The binder covered a face of the prohead protease from unclassified Eubacteriales that is built from several β-strands, their neighboring loops and the edge of a helix. Aromatic side chains lined the strands, and charged groups lay around them. The binder, a 69-residue minibinder, met this surface mainly through two helices and the loop between them. All structures and effects described here were predicted by computation, and none came from a binding experiment.

Target sequence: MNIKQIVNDTLSNDEQLTNLIGQNKIWFIKAPATENPFITFFIYDEYGKLYTDDIEEKTEYKVQVDIWSETDYTEIEERVVEVMENNNFTRASAQDFYEDDSNIYHKVLRYNYIKERGR

Starting binder sequence: MSEEEREKLEVALEILESFRDTGEYSYMLRTAFFVLSSFGVIEYDEGRKMTREDVEEAIKAAKEYLARQ

Predicted starting complex, target first:
């Protein structure tokens, strides 16, 4: 299972998160026209972490999860953080932005994830 | 360049072109610039407000990068 699918399934399979944001609210990079809140995600870096005999045994991925909301997103953020940490993602950073042109809050959560070969 | 890497670049370019042409996806501009910067296509400071000129330059740079791939 590739990293894009792992992230999508991690977020989409969590009932508490989908109860907070609704169905079909988690998208790769770009969401279609949809009501907020919603979540997007993507992978922004990938590199070999461990090699044996020139075979890459572990790969590290850097993942961004975006929360988009016109209103308070505290519960959504708390649930995303819990879900990601419970599924072996390690928090690297977090930033808040307000997108003036669209009047929407944008929470950026960045994680590291180590995937083993054959997984 | 992998298929997944190409998809990311093409989605970022689509966001920028849609914004330039119709004003759609204005909230996604930060994301599009960050994606392009992760490939080394542009330099991007997440704290700086992007201008229409920045969008035009990023579109040009992304297209040139894809053409060389």
């Amino acid at each position: 299972m590739n990293i894009k699918q792992i992230v999508n399934d991690t977020l989409s399979n969590d009932e508490q998160l989908t109860n907070l944001i609704g169905q079909n609210k988690i998208w790769f990079i770009k969401a279609p026209a949809t009501e907020n809140p919603f979540i997007t995600f993507f992978i922004y870096d990938e590199y070999g972490k461990l090699y044996t005999d020139d075979i890459e045994e572990k790969t590290e991925y850097k993942v961004q999860v975006d929360i988009w909301s016109e209103t308070d997103y505290t519960e959504i953020e708390e649930r995303v953080v819990e879900v990601m940490e419970n599924n072996n993602f390690t928090r690297a950073s977090a930033q808040d932005f307000y997108e003036d042109d669209s009047n929407i809050y944008h929470k950026v959560l960045r994680y590291n994830y180590i995937k083993e070969r054959g997984r | 360049m992998s298929e997944e890497e190409r998809e990311k670049l093409e989605v970022a370019l689509e966001i920028l072109e849609s914004f330039r042409d119709t004003g759609e996806y204005s909230y996604m501009l930060r994301t599009a610039f960050f994606v392009l910067s992760s490939f080394g296509v542009i330099e991007y400071d997440e704290g700086r407000k992007m201008t229409r000129e920045d969008v035009e330059e990023a579109i040009k740079a992304a297209k040139e990068y894809l053409a060389r791939q």

In the starting design, helix 1 of the binder ran along target Phe28, Ile29 and Lys30. The following loop reached target Phe38, Trp68 and Ser102, and helix 2 lay over target Phe42, Tyr44 and Phe97. Each step mutated the running best, initially this design, and was compared with it.

Step 1, E7L+Y25M+Y27K+F34L, was predicted to be strongly deleterious and was not kept. Binder Glu7 in helix 1 had formed a salt bridge with target Lys4. In the loop, Tyr25 had rested on target Lys30 and Tyr27 on target Phe38 and Trp68, while Phe34 in helix 2 had covered target Phe42, Tyr44 and Arg110. The mutant could not be placed reliably on the target. Losing three aromatic rings was a plausible cause, but no single mutation could be blamed.

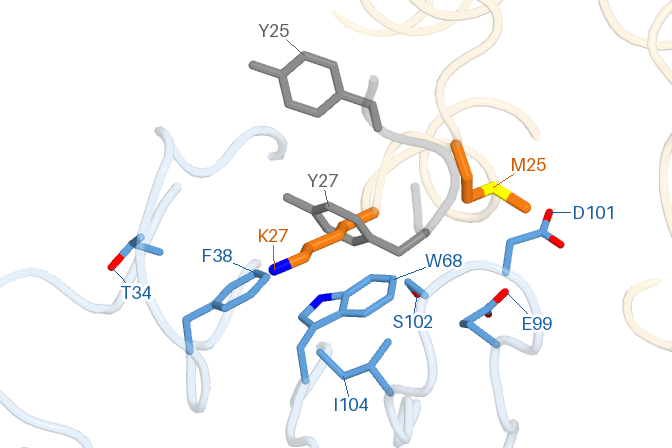
Y27K and Y25M near target Phe38, Trp68 and Ser102, with old side chains in gray, new ones in orange and target residues in blue. The close-ups each come from a single predicted structure, whose polar contacts are dashed; the text counts only contacts that most of the models share.

In step 2, K8A was predicted to be neutral. Binder Lys8, in helix 1, had lain against target Phe28 and Ile29 and donated a hydrogen bond to the backbone of target Ile43. Alanine only grazed these residues, while the binder's N-terminus picked up contacts, including a hydrogen bond from Ser2 to target Glu46. Either lysine contributed little overall or the new contacts compensated. The starting design remained the running best.

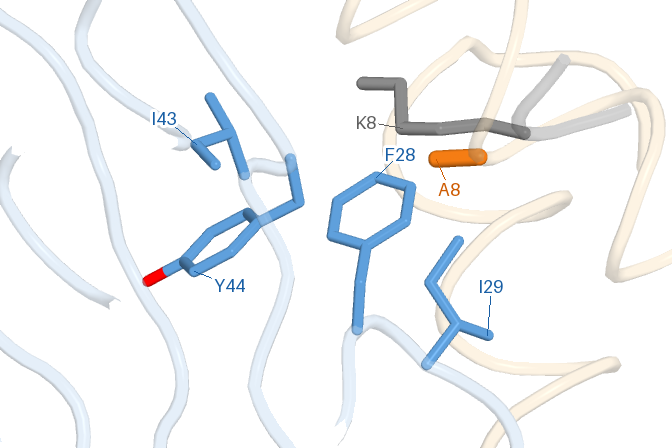
K8A beside target Phe28, Ile29 and Ile43.

F34R, in step 3, was computed to be unfavorable and was discarded. Arginine at this helix 2 position still contacted target Phe42 and Tyr44, but it brought a positive charge close to target Arg110, against which the phenylalanine ring had packed. Repulsion between the two arginines probably made the site less suitable for a cation than for an uncharged ring.

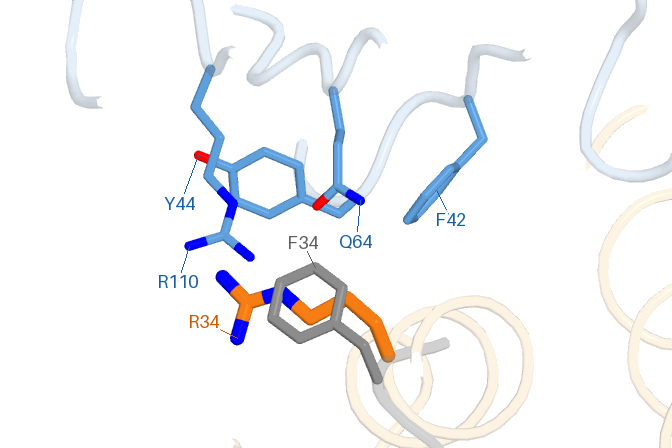
F34R among target Phe42, Tyr44 and Arg110.

Step 4 combined K8Y+E14M+S26N+K49I and was predicted to diminish binding greatly. Binder Lys8 and Ser26 had hydrogen-bonded to target Ile43 and Ser102, respectively, and binder Glu14 had paired with target Lys30. Lys49, in a later binder loop, had no consistent partner. No dependable bound arrangement emerged for the mutant, so the loss could not be traced to a particular contact, and all four mutations were dropped.

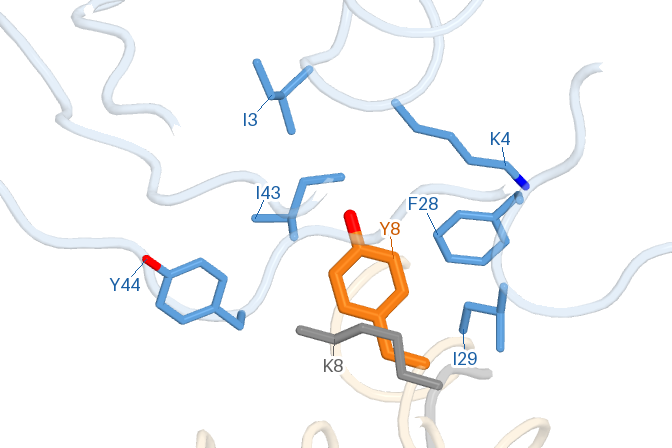
K8Y with target Lys4, Phe28, Ile29 and Ile43.

For T31W in step 5, the computed effect was strongly unfavorable. Binder Thr31, in helix 2, had sat against target Phe42, and with tryptophan there the binder had no well-defined position on the target. The indole was probably too large for the space between the helix and the target's strands, however aromatic the surroundings. Threonine was retained.

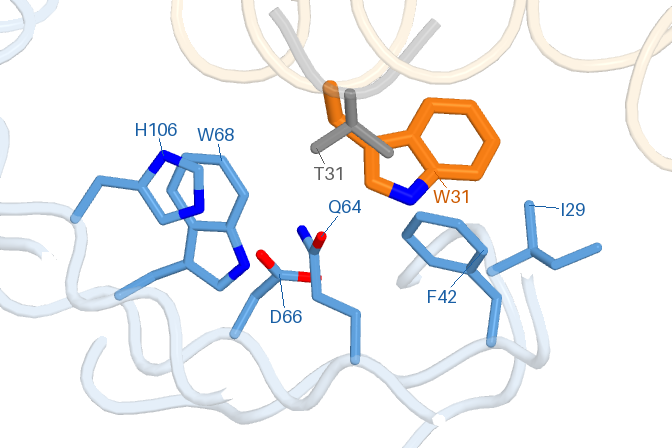
T31W amid target Phe42, Gln64, Trp68 and His106.

Step 6 introduced E14Q, which was predicted to be neutral and was not adopted. Replacing the carboxylate with an amide removed the salt bridge from binder helix 1 to target Lys30 and left only a marginal contact. The ion pair thus appeared to be worth little, as is common when water competes for both charges.

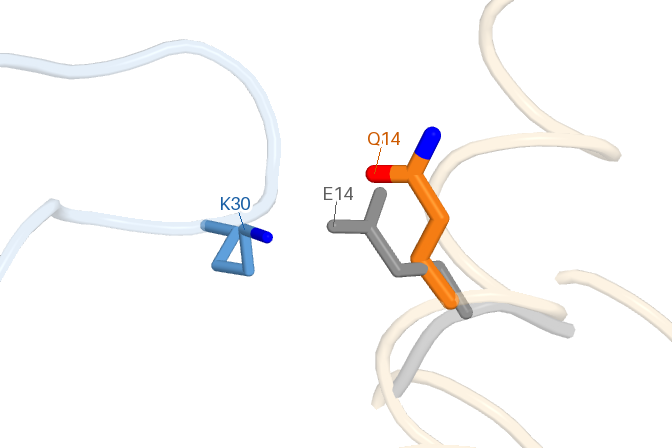
E14Q next to target Lys30.

R30H was predicted to diminish binding in step 7. Binder Arg30, early in helix 2, had leaned on target Phe97 and formed a salt bridge with target Glu99. Histidine kept neither interaction and scarcely reached Glu99. Being shorter and mostly uncharged, it presumably could fill neither role, and the running best was unchanged.

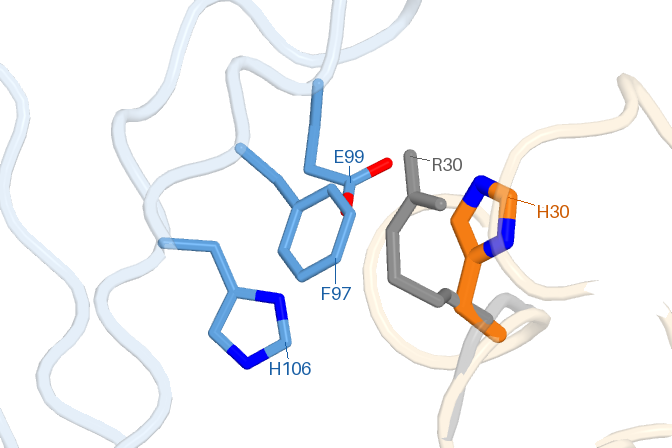
R30H facing target Phe97, Glu99 and His106.

At the same position, R30V in step 8 was computed to be unfavorable. Valine offered no charge for target Glu99 and little reach toward target Phe97. The modelled complex was too uncertain for its contacts to be read, but the result was consistent with a need for arginine's length and charge. Arginine stayed in the binder.

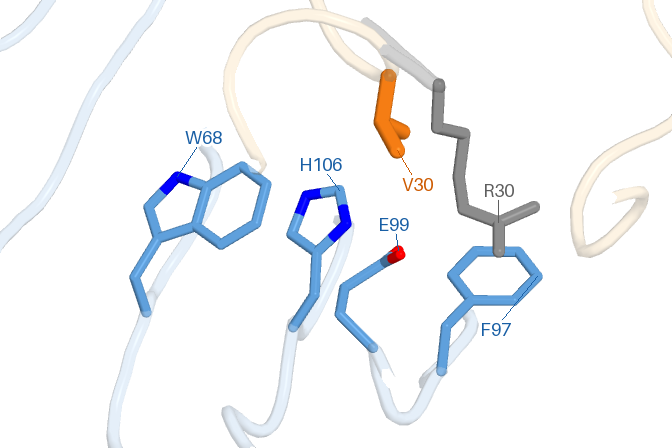
R30V with target Trp68, Phe97 and Glu99.

Step 9, Y25G, left predicted binding essentially unchanged. The ring of binder Tyr25 had lain against target Lys30, whereas glycine made no lasting contact with the target. This loop side chain therefore seemed dispensable in the starting design. Its removal brought no gain, however, and was not carried forward.

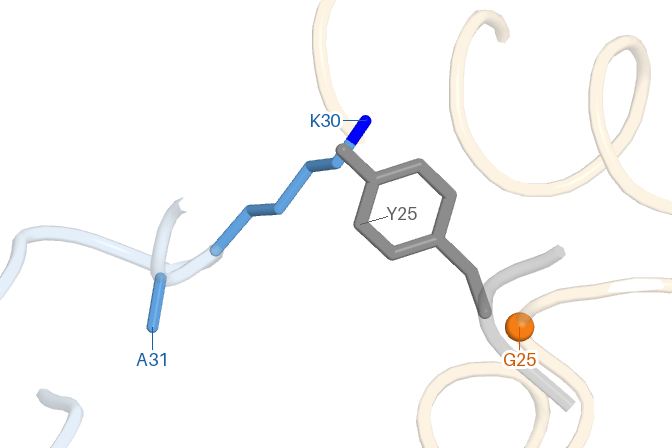
Y25G near target Lys30 and Ala31.

In step 10, V35L was predicted to be beneficial. Both valine and leucine at this helix 2 position packed against target Phe42, so the gain did not come with an obvious change of partner. Leucine extends one carbon farther and may have fitted more snugly against the ring, and it also suits a helix better than β-branched valine does. The V35L design became the running best.

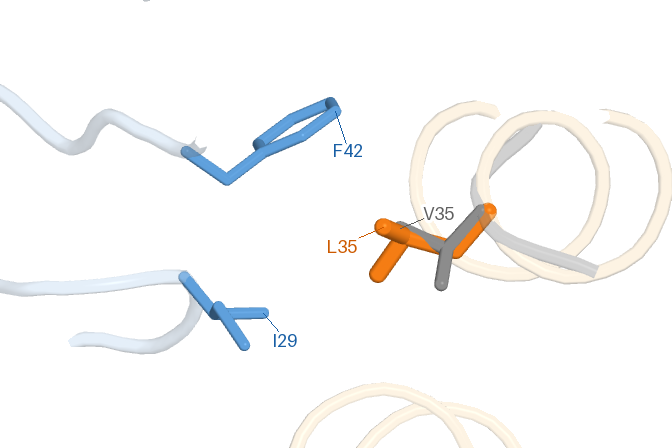
V35L beside target Ile29 and Phe42.

Step 11 added R30P, which was predicted to be deleterious and was rejected. Proline gave up the packing against target Phe97 and the salt bridge with target Glu99. Contacts also disappeared farther away, between binder Lys8 and target Phe28 and from binder Val11 and Met28 to target Lys30. Besides lacking arginine's reach and charge, proline may have shifted the seating of the binder by constraining its backbone.

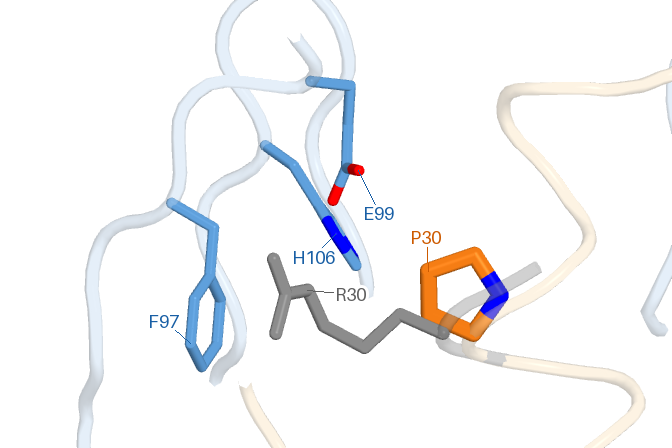
R30P opposite target Phe97, Glu99 and His106.

The predicted effect of S26Q in step 12 was neutral. Binder Ser26 had hydrogen-bonded to target Ser102, and the longer glutamine instead touched and hydrogen-bonded to target Asp101, which also gained a salt bridge from binder Lys49. One set of polar loop contacts had apparently been traded for another of similar value. The V35L design remained the running best.

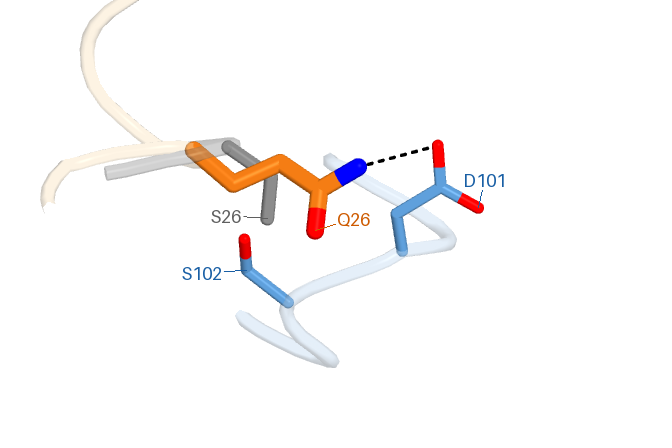
S26Q alongside target Asp101 and Ser102.

K8Q, in step 13, was predicted to boost binding greatly. Glutamine preserved the contacts with target Phe28 and Ile29 and the hydrogen bond to the backbone of target Ile43, and it now packed against Ile43 as well. Elsewhere, binder Tyr25 gained a hydrogen bond to target Lys30, and binder Ser38 and Phe39 settled onto target Tyr44. A neutral amide may have satisfied the target backbone without the cost of partly burying a charge, allowing a closer fit. The design with K8Q+V35L became the running best.

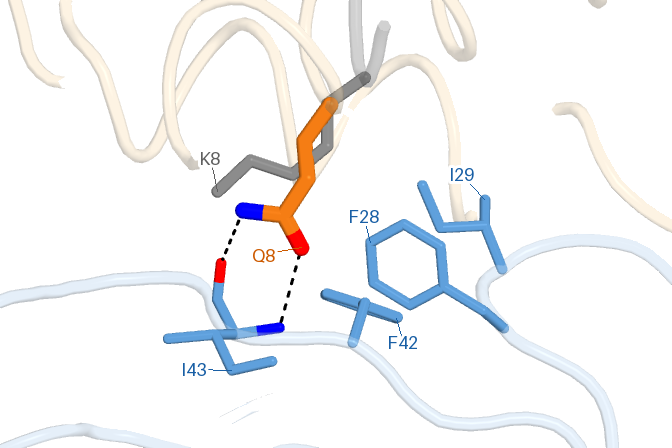
K8Q among target Phe28, Ile29, Phe42 and Ile43.

Step 14, Q8M+V11I+F39L+E46P, was computed to be strongly unfavorable and was not kept. In helix 1, Met8 lost the hydrogen bond to target Ile43, and Ile11 contacted target Phe28 and Ile29 where valine had contacted Ile29 and Lys30. Binder Leu39 no longer held target Tyr44, and proline at binder position 46 abolished a salt bridge with target Arg110. Any of these changes could have contributed, and this step did not separate them.

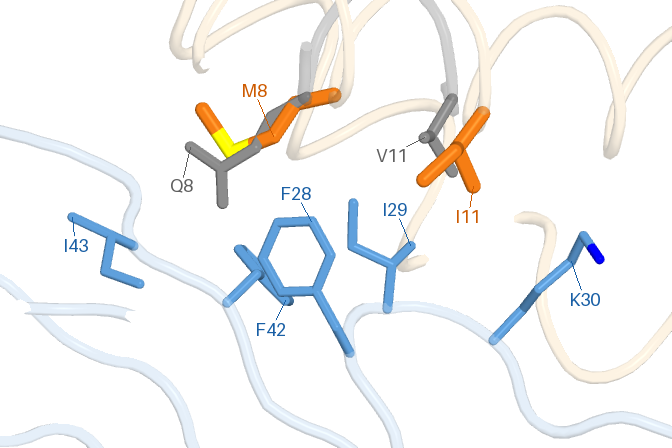
Q8M and V11I with target Phe28, Ile29, Lys30 and Ile43.

In step 15, Y27E was predicted to be strongly deleterious. Glutamate kept the contact with target Trp68 and the main-chain hydrogen bond to target Ser102, but it lost tyrosine's packing against target Phe38. Binder Met28 took up contact with that ring, while binder Tyr25 left target Lys30 and binder Ser26 lost its bond to Ser102. The aromatic side chain had probably both covered a hydrophobic patch and organized this version of the loop. The mutation was set aside.

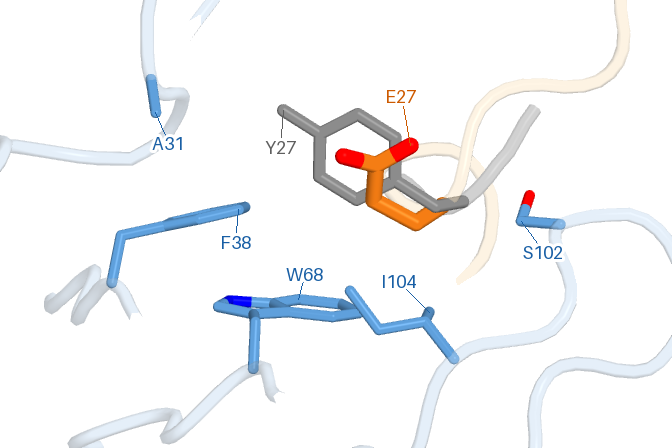
Y27E near target Phe38, Trp68 and Ser102.

Step 16 reversed a charge with K49E and was predicted to be neutral. Binder Lys49 had only brushed target Asp101, and glutamate found no stable partner, which suggested a peripheral position. The hydrogen bond from binder Tyr25 to target Lys30 also vanished without evident cost, making it an unlikely source of the gain from K8Q. The running best did not change.

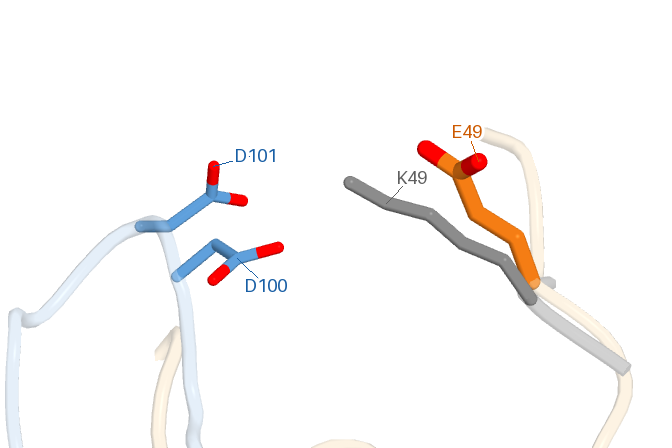
K49E with target Asp100 and Asp101.

With Q8L in step 17, predicted binding diminished sharply. Of glutamine's partners, leucine retained only target Ile29, and its side chain could not hydrogen-bond to target Ile43. Other parts of helix 1 loosened too, as binder Glu7 lost target Lys4 and Phe28 and binder Ile15 lost target Lys30. The site seemed to prefer a slender side chain with a neutral polar tip over a branched hydrocarbon, and glutamine was retained.

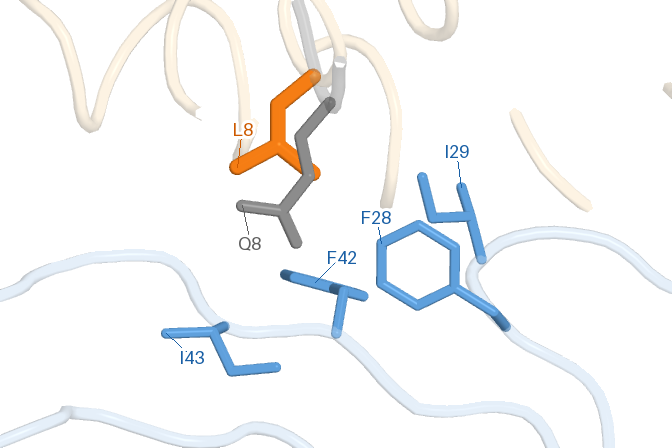
Q8L beside target Phe28, Ile29 and Ile43.

T31E was computed to be unfavorable in step 18 and was discarded. Glutamate kept the contact with target Phe42, reached target Trp68 and His106, and hydrogen-bonded to target Gln64. Its carboxylate, however, lay close to target Asp66 and Glu99, and binder Ile15 and Tyr25 both lost hold of target Lys30. Charge repulsion and the need to accommodate a longer side chain probably outweighed the added contacts.

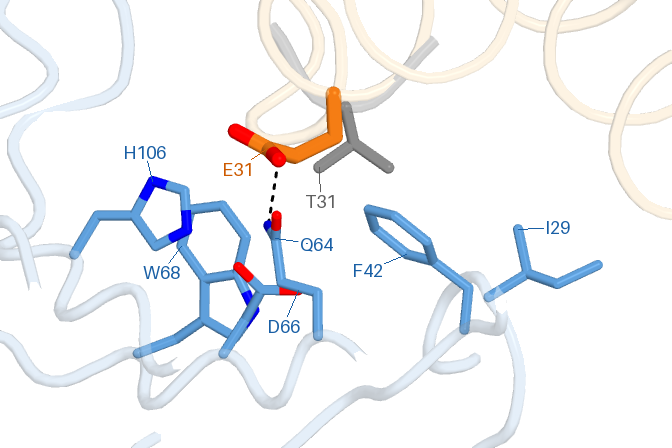
T31E amid target Phe42, Gln64, Asp66, Trp68 and His106.

Step 19, S26A+Y27E+M28F+Y44K, was predicted to be beneficial, and the mutant became the running best. Binder Met28 had contacted target Ile29, Lys30 and Trp68, whereas phenylalanine spanned target Lys30, Ala31, Phe38 and Trp68. Binder Glu27 again kept its contacts with Trp68 and Ser102, and binder Ala26 gave up the serine's hydrogen bond. Binder position 44 stayed clear of the target as either residue, while binder Glu46 gained contact with target Phe97. Because Y27E alone had been strongly deleterious in the predictions, its effect was evidently offset by the accompanying mutations. The new phenylalanine may have replaced the aromatic cover lost from target Phe38, but M28F was never tested alone and could not be given the credit.

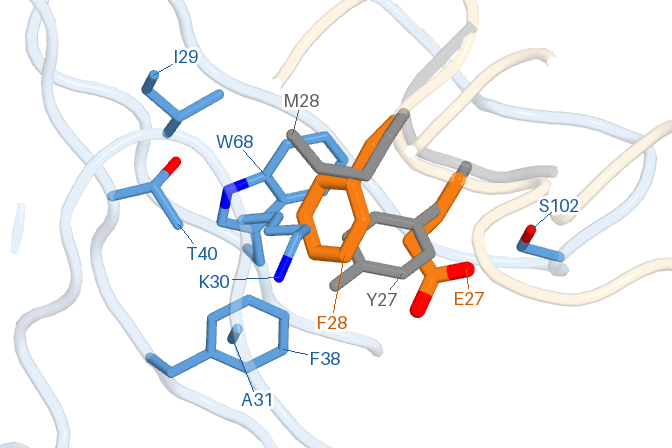
Y27E and M28F with target Lys30, Ala31, Phe38 and Trp68.

This design was the best overall. It carried K8Q+S26A+Y27E+M28F+V35L+Y44K, was computed to be far more favorable than the starting design, and had a confidently predicted interface.

Final binder sequence: MSEEEREQLEVALEILESFRDTGEYAEFLRTAFFLLSSFGVIEKDEGRKMTREDVEEAIKAAKEYLARQ

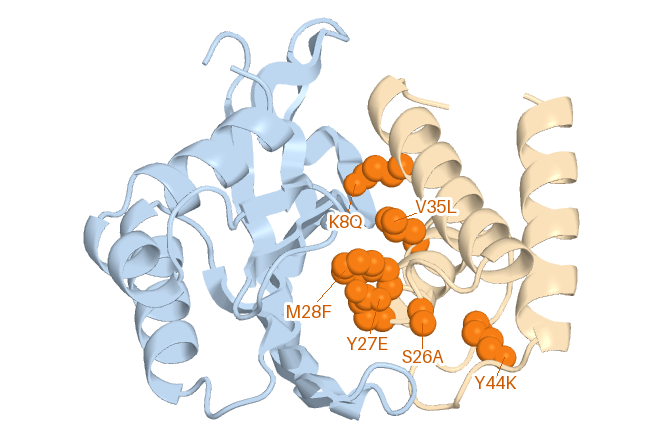
The whole final complex, with the target in pale blue, the binder in pale orange and the side chains that differ from the start as orange spheres.

Taken together, the predictions favored a binder that covered the target's aromatic residues and added a few well-placed polar groups. In helix 1 they favored glutamine at position 8, lying against target Phe28 and Ile29 and hydrogen-bonded to the Ile43 backbone. In the loop they appeared to favor an aromatic ring over target Phe38 and Trp68, supplied from either position 27 or position 28. In helix 2 they favored arginine at 30 for target Phe97 and Glu99, a small uncharged residue such as threonine at 31, phenylalanine at 34 for target Phe42, Tyr44 and Arg110, and leucine at 35 against Phe42. Binder positions 14, 25, 26 and 49 tolerated the single mutations tried. The predictions disfavored leucine in place of glutamine at 8, shorter uncharged residues at 30, bulk or negative charge at 31, positive charge at 34, and removal of the ring at 27 without a replacement nearby.